Biochemist: The target is a NinX family phage protein from Morganellaceae: MNKYRDKSDYEINKLIARLNDGIHIDDEITDIDCYIQSQSSPSSVLSCNGHISYLIYDFCNNPSDAMPIVIENGISLIFDTGCKAWVAGIAYWVDGCEWQISYEVERMNQYRAAMELFLMMKDAENEK

The starting nanobody, numbered sequentially along its chain, is: QVQLVESGGGLVQAGGSLRLSCAASGRTLDNYNVGWFRQAPGKEREIVGAINWNGGNTYYADSVRGRVTISRDYAQNTVYLQMNSLKPEDTAVYYCAAVNVYKSPNPLDAEGYDYWGQGTQVTVSS

Predicted complex (target, then binder):
């Protein structure tokens, strides 16, 4: 069951950012430049550093944020031409010389699909 | 927190059939790969077959291919191993095992299974 399917991109991005020790998310945005950016990029997660600068993260929509996670976790992104949608899944080789894909997240946005899959993979790691 | 209980083992004559059941509790197996393993006396445990989380793929060891079928009943939270044309060399303790698909996506990865049942004895007489 995909408990992330109905969450907003911002909620997904925030959950992913919290798994990264190098990303600090302030509960209160007090810097005017960070506040202005938060209003113009509503799906983005802002990491403000010392009131002088900030980093912008949007794992669901920015390939440079998403692809390191995709690559590190061996996530395959496949466009299904029949459904005209992207599938994120984990591929493996099966006896009889054919590839199989275990668990598939289907979305029009390939990065959103991959991030949903990644979060479910992390949930499973913490099951025990 | 998944608990697996095998049942259906017993004594059967060669050429006979037997259906093993793996009942799960604690969690539904909706997102779990399930494998059947067996261990004969003095031998290493070996995979018999596996079924992936959505039931779309089943895999069988060459030694049992064509003689066994794995199926799932999601409503009963149970996985079955139907064994036909049984041979004395099928004598073993049979175990079911399960793992969350997001943790170990390849059902043939024997090292990836987290939860194991206690086993059920199958004895095939000649």
């Amino acid at each position: 069951m995909n408990k992330y399917r109905d969450k907003s991109d911002y909620e997904i991005n925030k959950l992913i950012a919290r798994l990264n020790d190098g990303i600090h998310i302030d509960d209160e945005i007090t810097d005017i430049d960070c506040y202005i950016q938060s209003q113009s990029s509503p799906s983005s997660v802002l990491s403000c550093n010392g009131h002088i600068s900030y980093l912008i993260y949007d794992f669901c929509n920015n390939p440079s944020d998403a692809m390191p996670i995709v690559i590190e976790n061996g996530i395959s992104l496949i466009f299904d031409t029949g459904c005209k949608a992207w599938v994120a899944g984990i591929a493996y080789w099966v006896d009889g010389c054919e590839w199989q894909i275990s668990y598939e997240v289907e979305r029009m946005n390939q990065y959103r699909a991959a991030m949903e899959l990644f979060l479910m993979m992390k949930d499973a790691e913490n099951e025990k | 927190q998944v608990q697996l209980v095998e049942s259906g083992g017993g004594l059967v004559q060669a050429g006979g059939s037997l259906r093993l059941s793996c009942a799960a509790s604690g969690r539904t197996l909706d997102n779990y790969n399930v494998g059947w393993f067996r261990q004969a006396p003095g031998k290493e445990r070996e995979i018999v077959g596996a079924i992936n989380w959505n039931g779309g793929n089943t895999y069988y060891a060459d030694s049992v291919r064509g003689r066994v079928t794995i199926s799932r009943d999601y409503a009963q939270n149970t996985v079955y191993l139907q064994m036909n044309s049984l041979k004395p060399e099928d004598t073993a303790v049979y175990y079911c095992a399960a793992v969350n698909v997001y943790k170990s996506p390849n059902p043939l990865d024997a090292e990836g299974y987290d939860y194991w049942g206690q086993g059920t004895q199958v004895t095939v007489s000649s």

Structural biologist: All the structures and binding effects here come from computational prediction rather than laboratory measurement.

Biochemist: Take Y59→F in CDR2 with Y102→L in CDR3. Binder Y59 hydrogen-bonds to target Y92 and rests on V94. Binder Y102 hydrogen-bonds to target Y103 and lies against it, L117, M120 and M121. Would this candidate outcompete the starting design?

Structural biologist: Yes, it is predicted to, and it becomes the current lead. F59 keeps target V94, and L102 keeps Y103, M120 and M121. Elsewhere, binder Y32 settles against target E127, while binder W53 and V101 engage target S102. Both tyrosine hydroxyls seem dispensable, and leucine may suit the methionine-rich patch, though neither mutation can be credited alone.

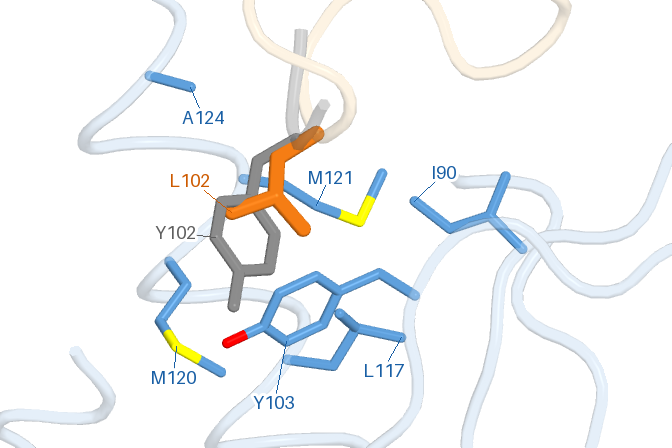
Y102→L near target Y103, L117, M120 and M121, with the old side chain gray, the new one orange and target residues blue. Throughout, dashed lines are the polar contacts of just the one model drawn; a bond that most other predictions lack is treated as absent in the text.

Biochemist: P107→K replaces a CDR3 proline lying against target Y92. Is it fair to say this outperforms the current lead?

Structural biologist: No, it is predicted to underperform badly, with no reliable binding pose. Proline restricts the backbone and offers a nonpolar ring to the tyrosine; a flexible, charged lysine probably does neither job well.

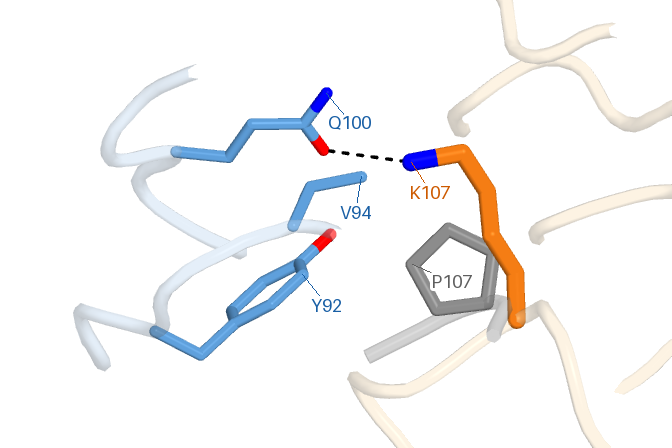
P107→K with target Y92, V94 and Q100.

Biochemist: In CDR1, Y32 both hydrogen-bonds to target E127 and presses against it. Is Y32→M an improvement?

Structural biologist: No, it is a large predicted step backward, and the complex is too uncertain to read. Methionine has neither a ring nor a hydroxyl to donate to the carboxylate, which likely matters here.

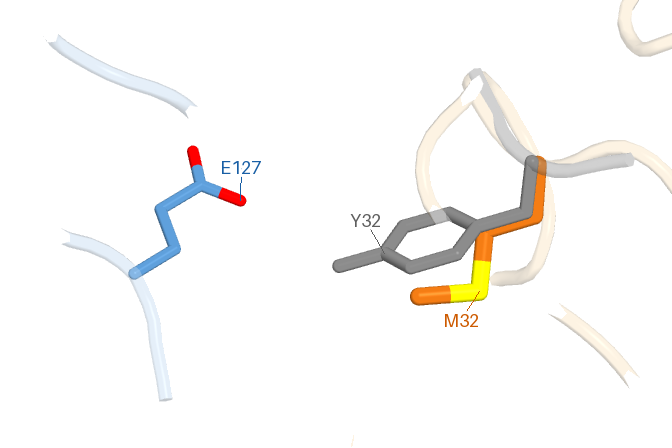
Y32→M beside target E127.

Biochemist: Now N100→L with L102→Y, both in CDR3. N100 touches target A124 and hydrogen-bonds to E127; L102 sits on target Y103, M120 and M121. Tighter or looser?

Structural biologist: Much looser in the prediction, without a dependable pose. The starting design accommodates tyrosine at 102, so I suspect leucine's inability to make the N100 hydrogen bond, but the pair doesn't isolate that.

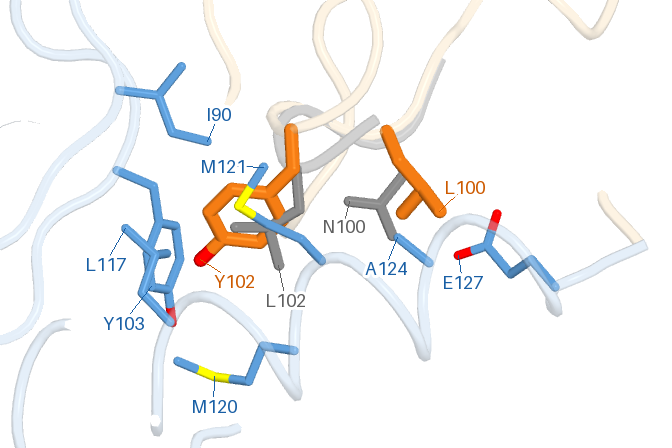
L102→Y and N100→L laid onto the earlier design's pose, with target Y103, M120, M121, A124 and E127.

Biochemist: How do you rate F59→M with L102→M? F59 leans on target V94, and L102 has that same patch around M120.

Structural biologist: Most likely very harmful to predicted binding, and no convincing pose emerges. Both positions stay hydrophobic, so shape may count too: flexible methionine could fit less well than a ring or a branched chain. Either mutation might be responsible.

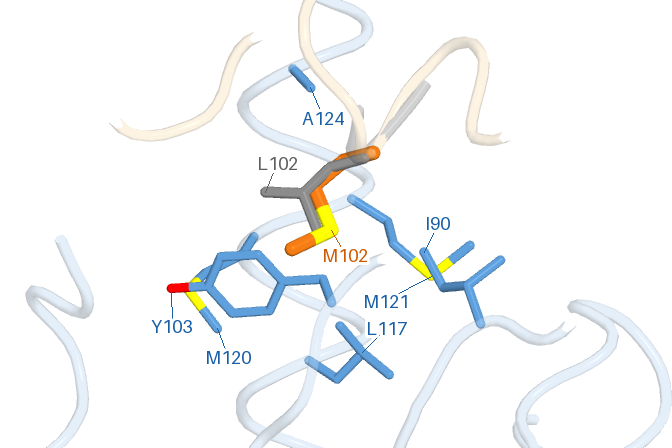
L102→M with target I90, Y103, L117, M120 and M121.

Biochemist: T58, in CDR2, makes no lasting contact with the target. Would T58→A outcompete the current lead?

Structural biologist: Yes, the prediction favors it, and it takes over as the current lead. A58 has no lasting contact either, but neighboring F59 gains target C97 and Q100, and binder L108 reaches target V94. The effect looks indirect; a smaller side chain may let the loop settle differently.

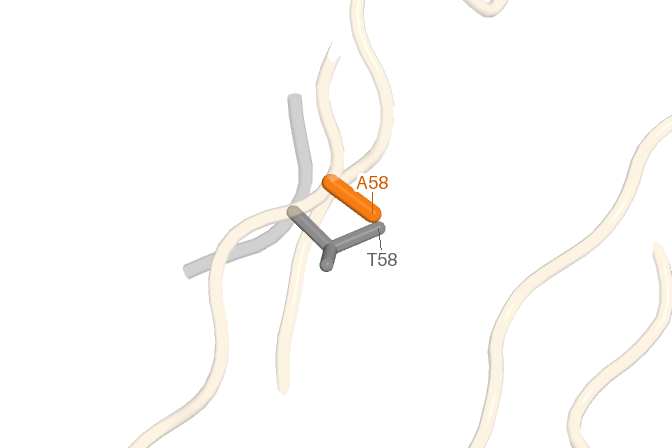
T58→A, with no target residue close enough to be drawn.

Biochemist: Next door, N57 hydrogen-bonds to target Q100. Does N57→I outperform the current lead?

Structural biologist: No, its computed performance is far poorer. I57 finds no steady partner, binder F59 loses target V94 and C97, and binder Y32 no longer lies against target E127. Isoleucine cannot replace the amide's hydrogen bond, which may help position the binder.

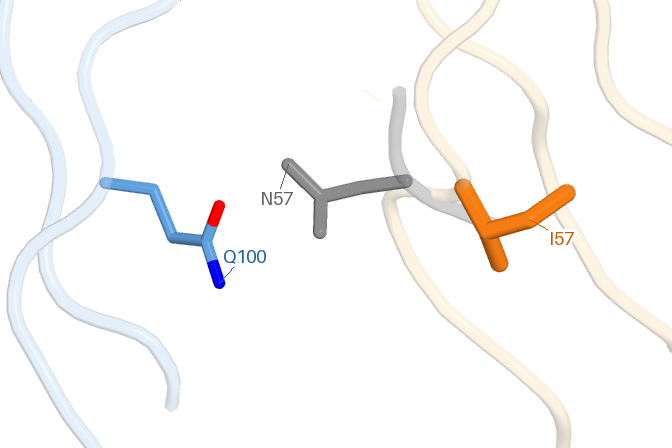
N57→I near target Q100.

Biochemist: Consider R27→Y in CDR1 with K103→T in CDR3. R27 lies along target E127 in a salt bridge, while binder K103 only grazes target A124. An improvement?

Structural biologist: No, a major setback is predicted, with no trustworthy pose. Both mutations remove positive charge near an acidic stretch of the target. Losing the salt bridge is the likelier cause, although the lysine could contribute.

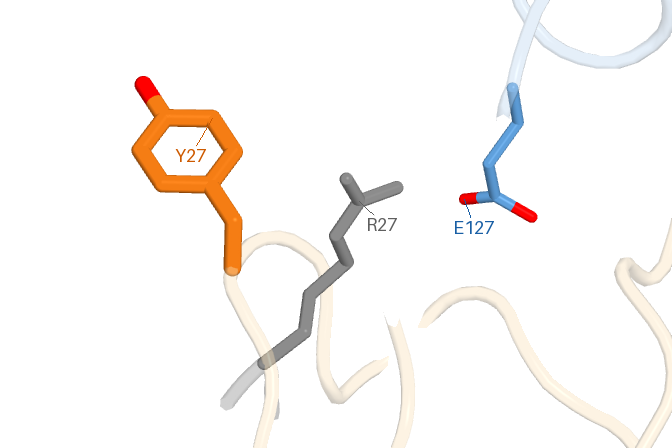
R27→Y laid onto the earlier design's pose, beside target E127.

Biochemist: N57→I now comes with D109→N. N57 has its bond to target Q100, and D109, in CDR3, has no regular partner on the target. Tighter or looser?

Structural biologist: Far looser, by prediction, and the binder cannot be placed with confidence. N57→I is damaging alone, so this says little about D109→N except that it offers no rescue.

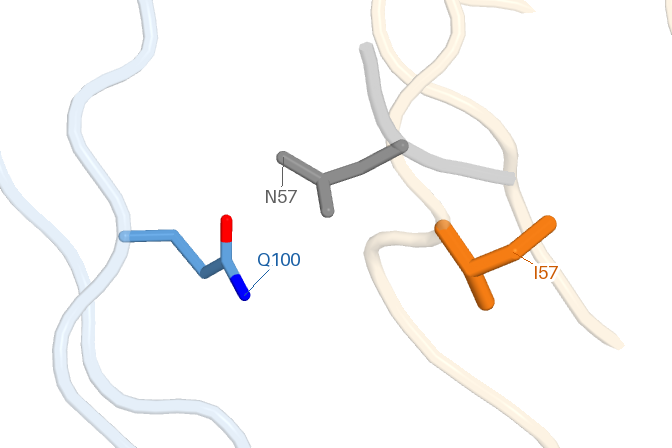
N57→I, from the candidate also carrying D109→N, near target Q100.

Biochemist: Rate N106→S, at a CDR3 residue that rests on target Y92.

Structural biologist: Strongly harmful in the model, leaving the pose unresolved. Serine is polar too, but shorter, and may fail to cover the tyrosine or support the loop as asparagine does.

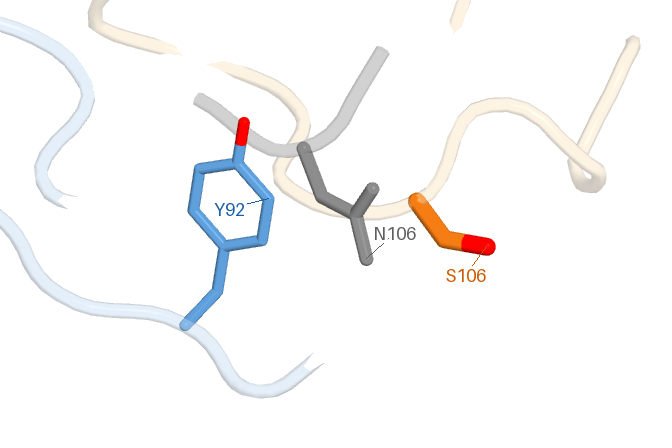
N106→S laid onto the earlier design's pose, beside target Y92.

Biochemist: Suppose N57→I, at the partner of target Q100, joins A110→T, at a CDR3 position without sustained target contact. Would that outcompete the current lead?

Structural biologist: No, it is expected to lose, though less heavily than the other I57 candidates. Neither new residue holds the target, and binder F59 loses target V94, C97 and Q100. The missing amide again seems relevant; the contacts don't explain the milder loss.

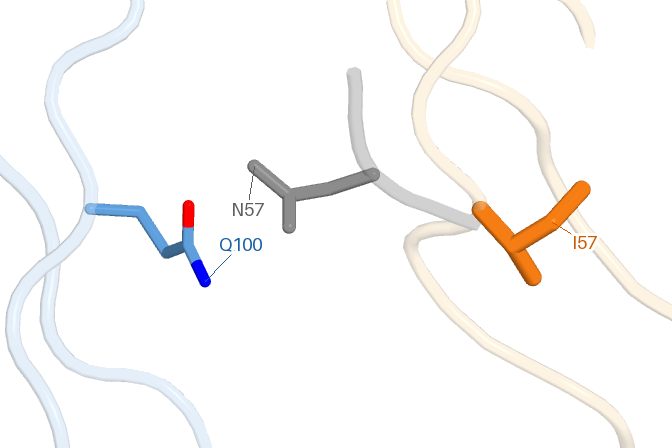
N57→I, from the candidate also carrying A110→T, near target Q100.

Biochemist: Next is N31→D in CDR1 with V101→R in CDR3. N31 only brushes target M1 and Y103, and V101 sits against target Y103. Can we say this outperforms the current lead?

Structural biologist: Yes, by a wide predicted margin, so it is now the current lead. R101 forms a salt bridge with target E104, while D31 has no steady contact. The pose shifts: binder N52 and W53 meet target Y92, and N52 hydrogen-bonds to the backbone of target W93. In exchange, binder W53, N57 and F59 give up target Y103, Q100 and V94, respectively. The new charge pair plausibly drives this, but the two mutations are never separated.

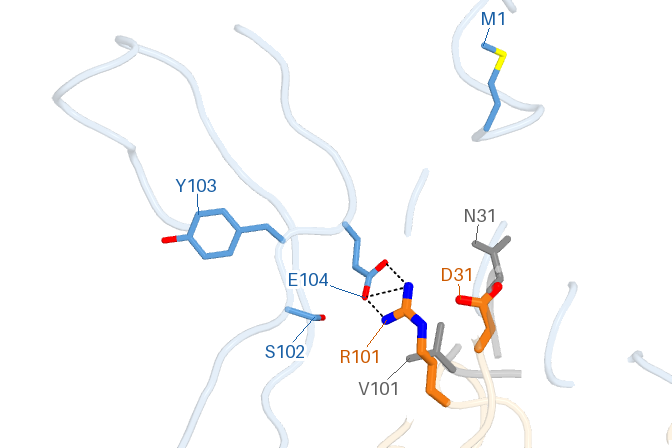
V101→R and N31→D with target M1, S102, Y103 and E104.

Biochemist: In this pose, binder A58 lightly touches target W93, V94 and D95, and A110 still has no stable contact. Is A58→T with A110→T an improvement?

Structural biologist: No, the predicted decline is large. Neither threonine engages the target steadily. Binder F59 regains target V94, and binder R101 and P105 add hydrogen bonds, but N52 and W53 leave target Y92, and the N52 bond to target W93 goes. Threonine may be too bulky at 58, though A110→T could share the blame.

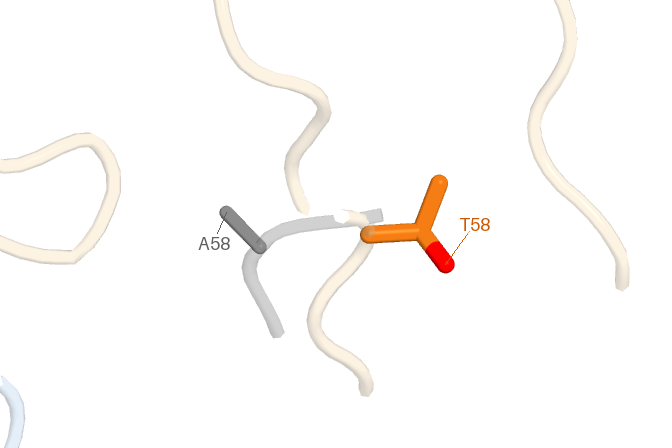
A58→T, with the old binder laid onto the new pose and no target residue close enough to be drawn.

Biochemist: What about A58→H alone, at that same light contact with target W93 to D95? Tighter or looser?

Structural biologist: Predicted to be much looser. H58 makes no lasting contact, binder N52 loses target Y92 and W93, and a backbone hydrogen bond between binder N57 and target D95 disappears. This isolates position 58 and suggests that a larger side chain prevents CDR2's close approach.

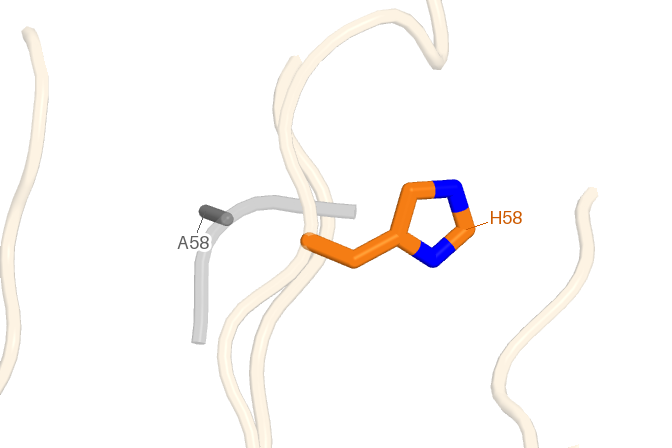
A58→H, with the old binder laid onto the new pose and no target residue near enough to show.

Biochemist: Rate A58→V with D114→E. A58 skims target W93 to D95, and D114, in CDR3, lies against target K128.

Structural biologist: Most likely very harmful to modelled binding. V58 has no steady partner, and E114 sits near the like charge of target E127. Binder F59 recovers target V94, C97 and Q100, but N52 and W53 again lose target Y92. Crowding at 58, charge repulsion or both could explain it.

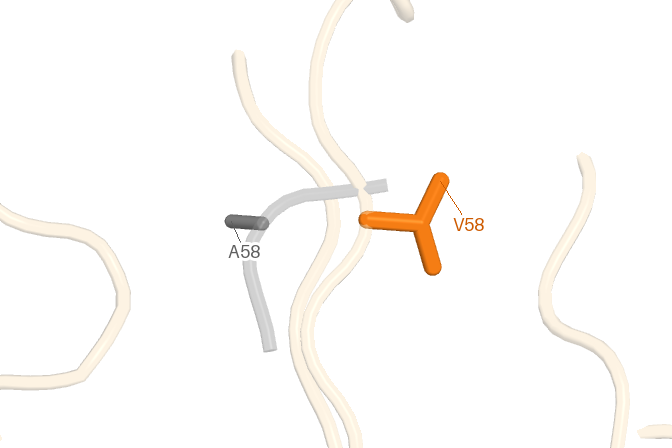
A58→V, with the old binder laid onto the new pose and no target residue within drawing range.

Biochemist: Take N100→Y with P105→F in CDR3. N100 contacts target A124 and hydrogen-bonds to E127, and P105 rests on target I90. Would this outcompete the current lead?

Structural biologist: No, it is predicted to lose heavily, with no credible pose. Two large rings may crowd the interface, and removing proline may loosen the loop. I can't separate those effects.

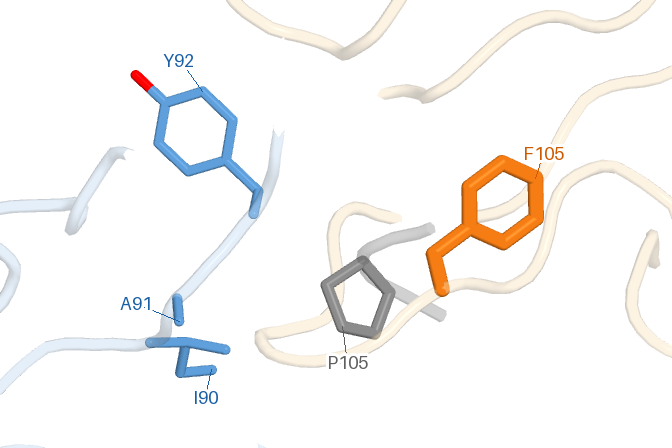
P105→F laid onto the earlier design's pose, with target I90, A91 and Y92.

Biochemist: Which design is best overall?

Structural biologist: The one carrying N31→D, T58→A, Y59→F, V101→R and Y102→L, which has a confidently modelled interface and far better predicted binding than the start. Its sequence is: QVQLVESGGGLVQAGGSLRLSCAASGRTLDDYNVGWFRQAPGKEREIVGAINWNGGNAFYADSVRGRVTISRDYAQNTVYLQMNSLKPEDTAVYYCAAVNRLKSPNPLDAEGYDYWGQGTQVTVSS

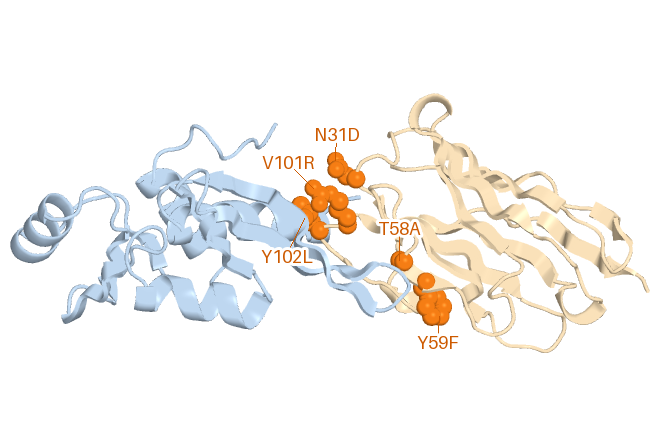
The whole final complex, with the target pale blue, the binder pale orange and side chains that differ from the start as orange spheres.

Biochemist: So what does this target want from a binder?

Structural biologist: The predictions favor positive charges and hydrogen-bond donors facing its acidic residues. Target E127 takes a salt bridge from binder R27 and hydrogen bonds from Y32, N100 and Y115. Binder R101 pairs with target E104, and framework R65 with target D95.

They also favor fitted nonpolar contacts: binder leucine 102 against target M120 and M121, and proline 105 on target I90. Around target Y92, they favor binder W53 for packing and asparagines at 52, 54 and 106 for hydrogen bonds, with N52 and N106 reaching the backbone of target W93. Alanine at binder 58 appears to leave room for that approach.

They disfavor larger residues at binder 58, isoleucine at 57, methionine at 32, serine at 106 and lysine in place of proline 107. From paired mutations only, they also caution against bulky replacements for binder N100, giving up R27, and extending an acidic side chain toward target E127.